# Editing a nanobody against an invertase inhibitor

The target is an invertase inhibitor from Caryophyllales.

Target sequence: MYIISFFVMFSFFLHSSSNATNIIPDTCKEISKDDPDVTYGFCLRALGSNPRNSESKTTLTTIDQLGSISFKLGISKAIATKSRIENLLKDPHTDPRNTRVLKLFLEQYLDALMDLEGGIKALRVKDYLEANNRATSATISALTCKDDRKAKKRIPGLYKENDDFFQLNSISISITNMLFERDHGKMTF

Starting nanobody, numbered sequentially along the chain: QVQLQQSGGGLVQAGGSLRLSCAASGRTSRIKAMGWFRQAPGKEREFVGGIRWSGGSTTYADSVRGRFTISRDDAKATVYLQMNSLKPEDTAVYYCATSANPFYLNYQEQYNIWGQGTQVTVSS

Predicted starting complex, target first:
Amino acid sequence: MYIISFFVMFSFFLHSSSNATNIIPDTCKEISKDDPDVTYGFCLRALGSNPRNSESKTTLTTIDQLGSISFKLGISKAIATKSRIENLLKDPHTDPRNTRVLKLFLEQYLDALMDLEGGIKALRVKDYLEANNRATSATISALTCKDDRKAKKRIPGLYKENDDFFQLNSISISITNMLFERDHGKMTF
Amino acid sequence: QVQLQQSGGGLVQAGGSLRLSCAASGRTSRIKAMGWFRQAPGKEREFVGGIRWSGGSTTYADSVRGRFTISRDDAKATVYLQMNSLKPEDTAVYYCATSANPFYLNYQEQYNIWGQGTQVTVSS
């Protein structure tokens, strides 16, 4: 509850803002409509589970903030996945047939981290096309990691994390497109 | 990896038709879009048209709209460019490509895998 002296202002402001809903469900509907590789359920869990969103219950989450959140989620996933790869490479019990795939994953996740960090910098200066390009490059890194059926059977958790990373980057692609279109209108295709 | 194999093309008289093919092989899951580009001698490569993989929606450059049609065969992971009412200015090397981005089909920087190119020559 805000300062009592602004109760009428808050009622009027909240009444004006009552047409502004929690944007996460509607954003996730639009994302999953535009990109079937992102499920609505995954999007809701990813964007709705952010502790910052939970702590900000009294303020509206903006599409700009969701863009930033989506890149930070991708970075966090990439850091965690990179750490798991490094631990597997150091573990003497790791199947040696996995070494080549693990090194490929490590290389790709390092590149993706650089791309996503660059994407956050682009968001800060409202360069939404550059942020979109950076998320696309991180998506390509995840796609490069997919292609070994035998390794997938031996280390299925790593491939699950890579699928989640792919969906997170696809969310970032969609949100940066929404930001670009808000500021520049829809591009003709 | 994904590899693109192009076929079709050749020499045709103005007003004629050609059909180009672009077959994807390897890891074709999660292709988000495919596009066609062309490059005439001495010119920059330009967008011709593209297709979103899911839903199959298409878009075209203004210079080919109404004359060119993109279609796909999901079972073969193949896209086609049907070119009708061909003009001498359509003479170019045609490239297909795949994209990891479903939004900016005309933005060639979004395309990560490219076909080898197919020559189309339209004579008067």

All structures and binding outcomes here are computed predictions rather than measurements.

## 1. S54R and N101S

Problem: Do the nanobody edits S54R and N101S improve predicted binding, or are they a liability?

Solution: They are a large liability. Originally, Ser54 in CDR2 rests against target Pro36, and Asn101 in CDR3 hydrogen-bonds to target Asn132 and Thr136. A shorter serine might miss those partners, but the variant cannot be placed reliably, and neither edit can be blamed alone.

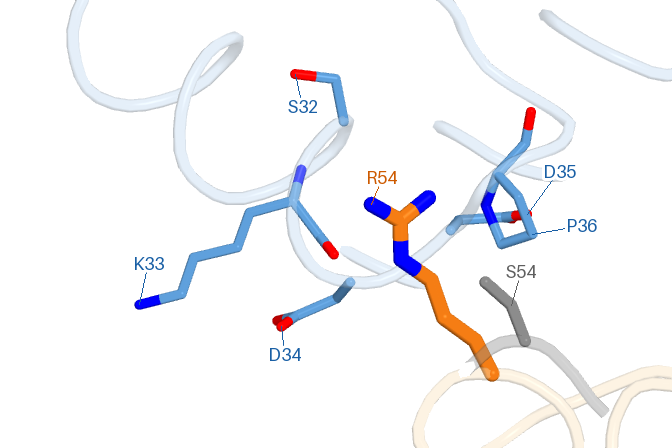
S54R near target residues Ser32 to Pro36, with the old side chain gray, the new one orange and the target's residues blue. Here and below, any dashes link polar atoms that lie close in one sampled model; the text counts only contacts that most of the models share.

## 2. S54F and N101Y

Problem: Are S54F and N101Y bad news for predicted binding?

Solution: Yes, very bad news. Two small polar side chains become aromatic, and no dependable complex emerges. Crowding at target Pro36 or loss of the binder's Asn101 hydrogen bonds could be responsible.

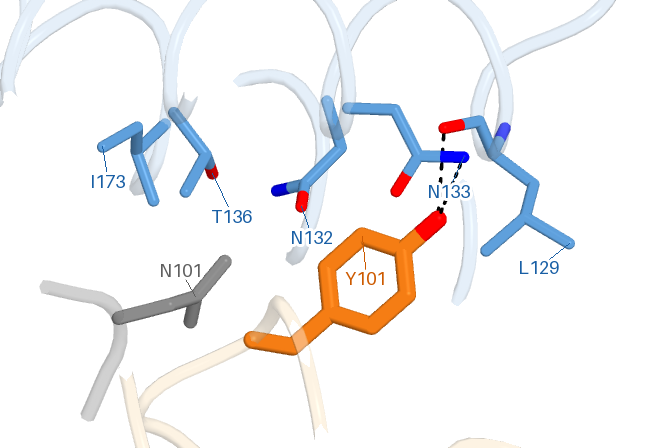
N101Y near target Asn132, Thr136 and Ile173.

## 3. S54F

Problem: Does the variant with S54F alone lose or gain affinity relative to the running best?

Solution: It loses predicted affinity. Its placement is uncertain, though a ring may be too bulky where serine meets target Pro36. The starting design remains the running best.

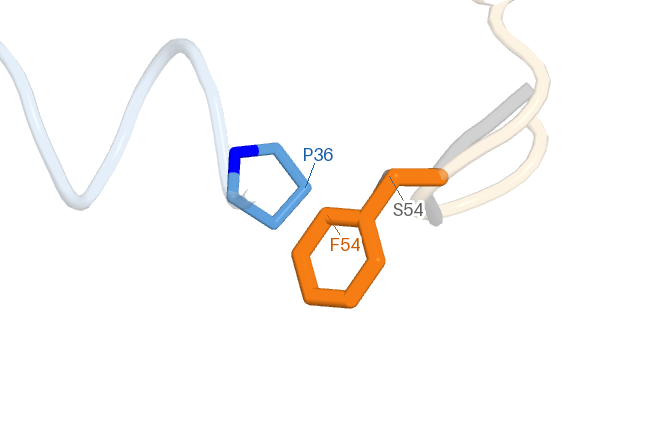
S54F beside target Pro36, overlaid on the earlier design's pose.

## 4. F103Y

Problem: Does F103Y improve binding, or is it a liability?

Solution: It improves predicted binding and is carried forward. In CDR3, Phe103 lies against target Asp34, Ile173, Ser174 and Asn177. Tyrosine keeps the last three contacts and adds a hydrogen bond to Ser174. That bond may explain the gain in this setting, even as binder Gln1 and Thr59 lose hydrogen bonds to the target.

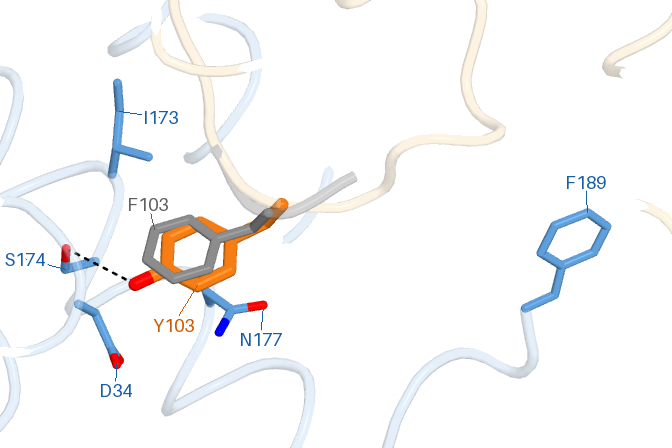
F103Y among target Asp34, Ile173, Ser174 and Asn177.

## 5. Y104F and Y107N

Problem: May I ask whether Y104F and Y107N are bad news for binding?

Solution: No, the prediction is very good news, and both CDR3 edits join the running best. Binder Phe104 stays against target Leu129, Asn132 and Phe180, gives up Met187 and a hydrogen bond to Asn177, and picks up Phe189. Binder position 107 trades contact with target Leu129 for a hydrogen bond to Asn133, while binder Tyr103 now touches target Asp34.

A nonpolar ring plausibly suits the largely hydrophobic patch, and an amide its polar neighbour, but their contributions cannot be separated.

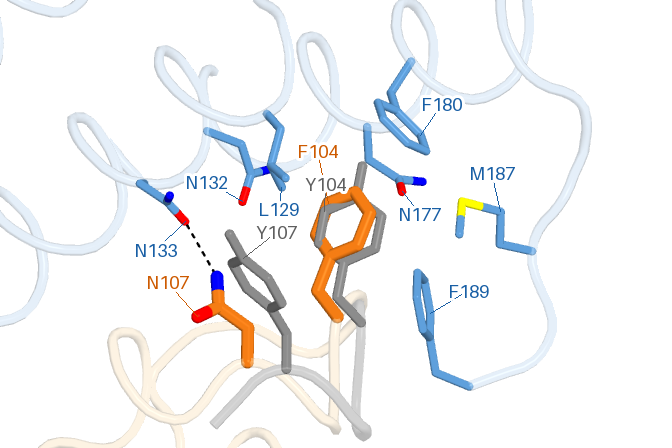
Y104F and Y107N near target Leu129, Asn133, Phe180 and Phe189.

## 6. Y103R and F104Y

Problem: Does the Y103R and F104Y variant lose or gain affinity?

Solution: It loses a great deal of predicted affinity and has no trustworthy bound arrangement. Arginine puts a flexible, charged chain where binder Tyr103 sits against target Ile173 and hydrogen-bonds to Asp34 and Ser174. Binder position 104 also regains its hydroxyl near target Phe180, so either edit could contribute.

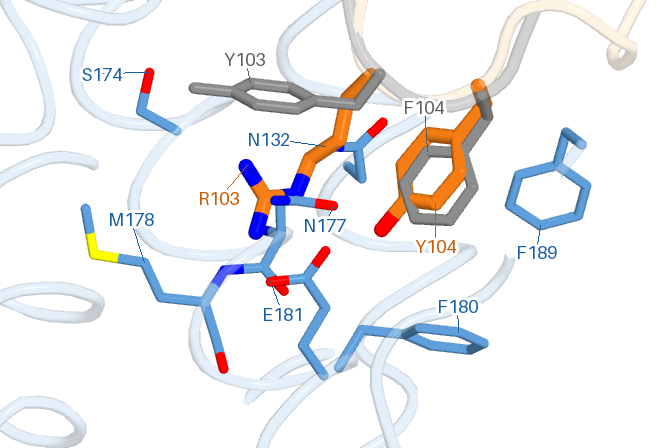
Y103R and F104Y near target Ser174, Asn177 and Phe180, overlaid on the earlier pose.

## 7. S54N

Problem: Is S54N an improvement or a liability?

Solution: Neither; it is predicted to be about neutral and is not kept. Binder Asn54 preserves the contact with target Pro36 and adds a hydrogen bond to the backbone of target Lys33. That bond may merely replace one with water.

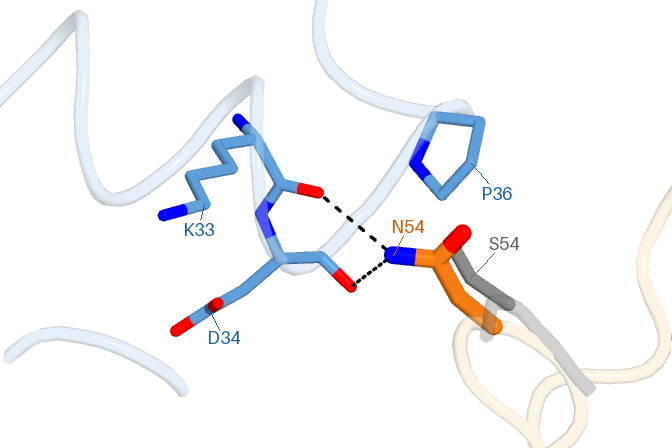
S54N beside target Lys33, Asp34 and Pro36.

## 8. S54D and N112E

Problem: Do S54D and N112E spell bad news for binding?

Solution: Yes, predicted binding is far weaker, with no reliable placement. Binder Ser54 touches target Pro36, which is flanked by aspartates, and Asn112 in CDR3 touches the target's hydrophobic Ile140. Negative charge could be unwelcome at either site.

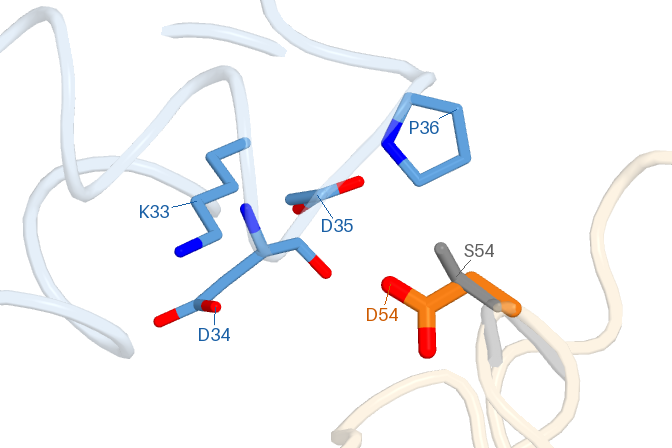
S54D near target Asp34, Asp35 and Pro36.

## 9. T59R and Y103L

Problem: Could you tell me whether the T59R and Y103L variant loses or gains affinity?

Solution: Its computed affinity falls sharply, and its contacts are uncertain. In CDR2, a long, charged side chain replaces Thr59, which touches target Phe189. Leucine at binder position 103 cannot make tyrosine's hydrogen bonds to target Asp34 and Ser174, and lacks its flat ring. Either edit might account for the loss.

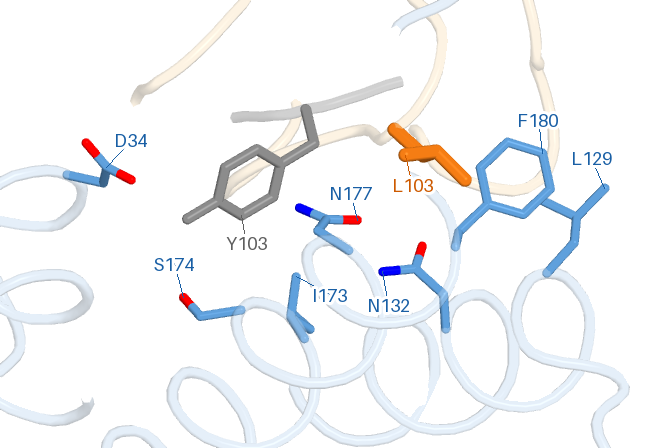
Y103L among target Asp34, Ile173, Ser174 and Asn177.

## 10. Q110D

Problem: Does Q110D help binding, or is it a liability?

Solution: It is a major predicted liability. Gln110 in CDR3 hydrogen-bonds to target Asn132 and Asn133 and leans on Thr136. The variant yields no dependable complex, perhaps because aspartate is shorter, charged and lacks the amide's hydrogen-bond donor.

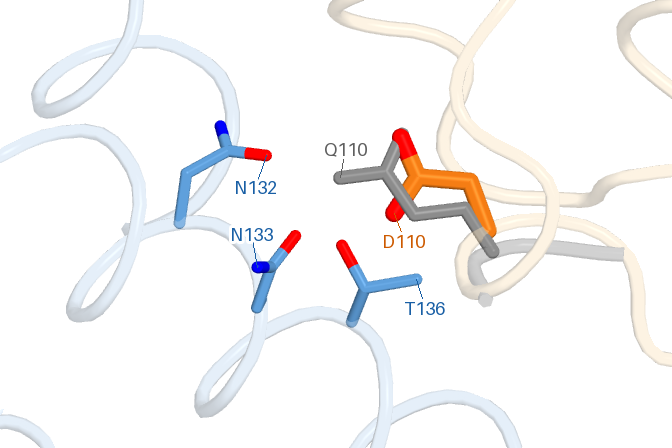
Q110D near target Asn132, Asn133 and Thr136, overlaid on the earlier pose.

## 11. R30H and Y103I

Problem: Are R30H and Y103I bad news for the binder?

Solution: Yes, modelled binding is much worse, and the bound position is unresolved. Arg30 in CDR1 touches target Leu143 and Phe166 and forms a salt bridge with Asp163, which histidine is unlikely to keep. Isoleucine removes the ring at binder position 103. Their separate costs are unknown.

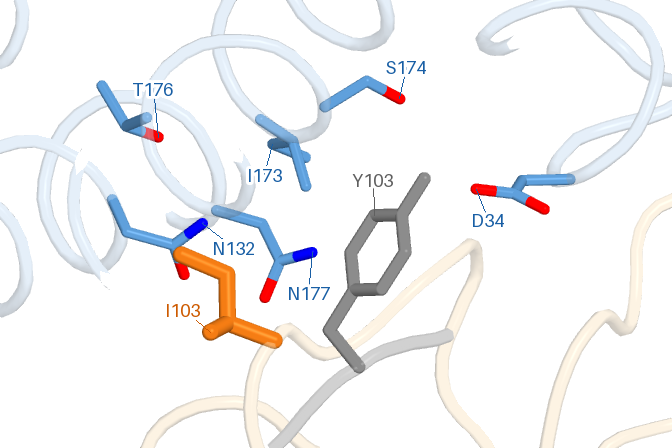
Y103I near target Asp34, Ile173 and Ser174, overlaid on the earlier pose.

## 12. N112L

Problem: Does the N112L variant lose or gain affinity relative to the running best?

Solution: It loses predicted affinity heavily. Leucine touches target Ile140 just as asparagine does, while binder Tyr103 loses its packing against target Asp34. Pairing two hydrophobic residues looks attractive, and these contacts do not explain so large a drop.

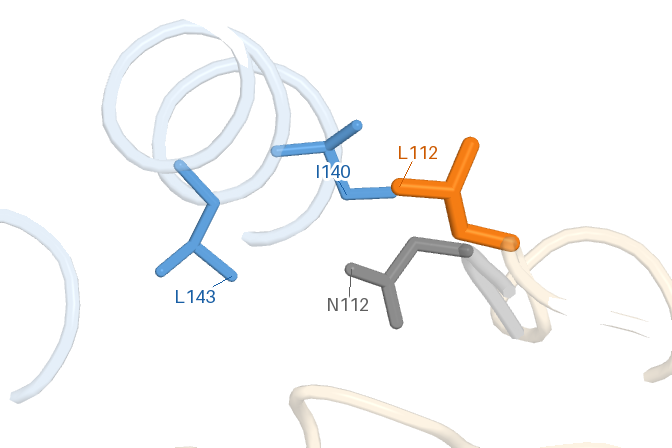
N112L beside target Ile140 and Leu143.

## 13. Y103F

Problem: Does the reversal Y103F improve binding, or is it a liability?

Solution: Neither; predicted binding is about the same, and binder Tyr103 stays. Phenylalanine loses the hydrogen bonds to target Asp34 and Ser174 but still lies against both, along with Ile173 and Asn177. The ring seems to matter more than the hydroxyl, whose earlier benefit may depend on the surrounding residues.

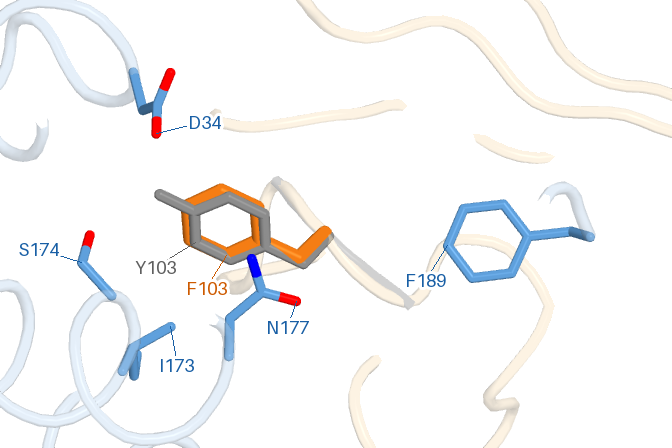
Y103F among target Asp34, Ile173, Ser174 and Asn177.

## 14. Y103F and F104S

Problem: May I ask whether Y103F with F104S is bad news for binding?

Solution: Yes, the prediction is very bad news, with no convincing complex. Since Y103F alone is neutral, F104S is the likely cause. Serine is probably too small and polar to cover target Leu129, Phe180 and Phe189 as phenylalanine does.

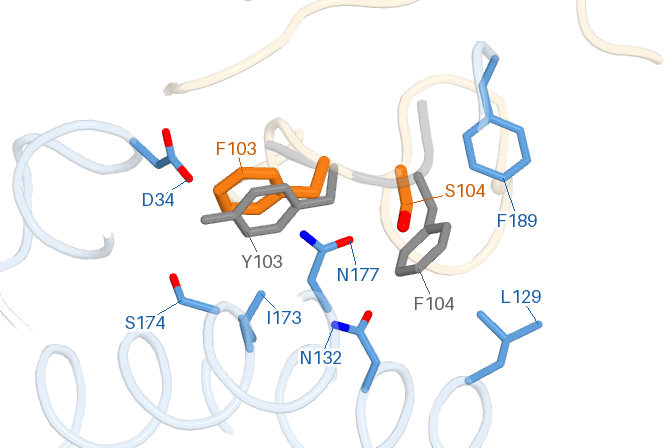
Y103F and F104S near target Leu129, Ile173 and Phe189, overlaid on the earlier pose.

## 15. R30I and F104L

Problem: Does the R30I and F104L variant lose or gain affinity?

Solution: It gains predicted affinity and becomes the running best. Binder Ile30 keeps target Leu143 but loses Phe166 and the Asp163 salt bridge. Binder Leu104 keeps target Asn132 and Phe180 but loses Leu129 and Phe189.

Elsewhere, binder Arg27 gains a hydrogen bond to the backbone of target Lys146, and binder Lys32 a salt bridge with target Asp37. Binder Tyr103 loses its hydrogen bond to target Asp34, and binder Glu109 nears the like-charged target Glu130. The loops may settle better overall, though neither edit earns the credit alone.

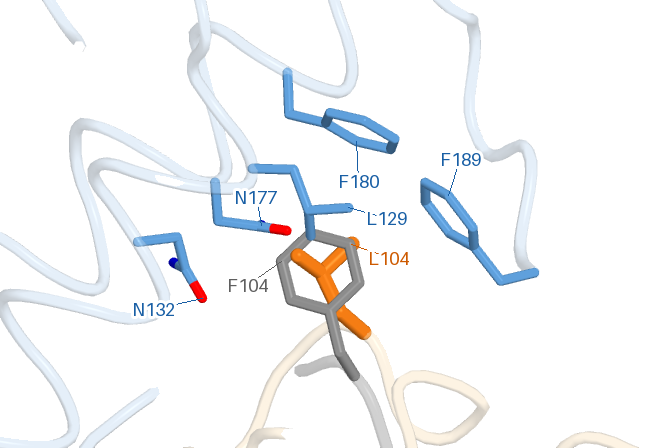
F104L near target Leu129, Asn132, Phe180 and Phe189.

## 16. R52L

Problem: Does R52L improve binding, or is it a liability?

Solution: It is a predicted liability and is dropped. Arg52 in CDR2 forms a salt bridge with target Asp34, whereas leucine finds no lasting contact. Positive charge appears useful beside this acidic stretch.

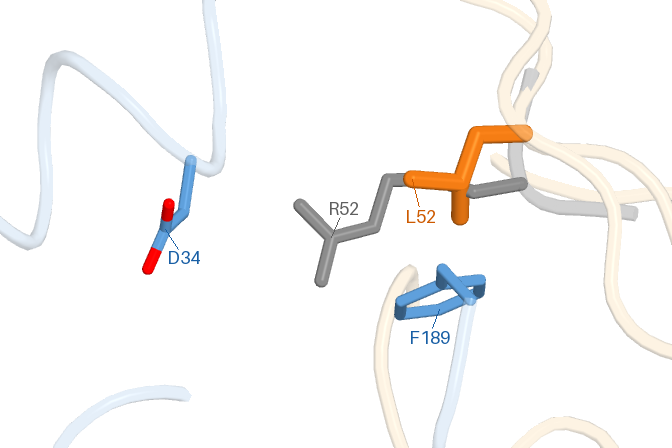
R52L near target Asp34 and Phe189.

## What the target favors

The overall best design carries R30I, F103Y, Y104L and Y107N, and is predicted to bind far better than the start.

Final sequence: QVQLQQSGGGLVQAGGSLRLSCAASGRTSIIKAMGWFRQAPGKEREFVGGIRWSGGSTTYADSVRGRFTISRDDAKATVYLQMNSLKPEDTAVYYCATSANPYLLNNQEQYNIWGQGTQVTVSS

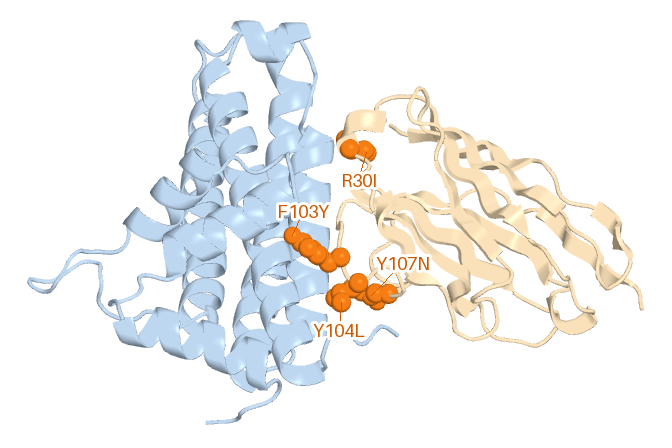
The final complex, with the target pale blue, the binder pale orange and side chains that differ from the start as orange spheres.

In CDR3, the predictions favor an aromatic ring at 103 against target Ile173, Ser174 and Asn177, and a sizeable hydrophobic residue at 104 against target Phe180. The best design surrounds these with amides: Asn101 and Asn107 bond to the target's Asn132, Asn133 and Thr136 patch, and Gln110 and Asn112 outperform the replacements tried.

In CDR1 and CDR2, they favor positive Lys32 and Arg52 facing target Asp34, Asp35 and Asp37, with a small, neutral polar residue at binder position 54. Isoleucine at 30 serves against target Leu143, at least alongside binder Leu104.

The predictions argue against phenylalanine at binder position 54, leucine at 52 or 112, aspartate at 110 and, probably, serine at 104.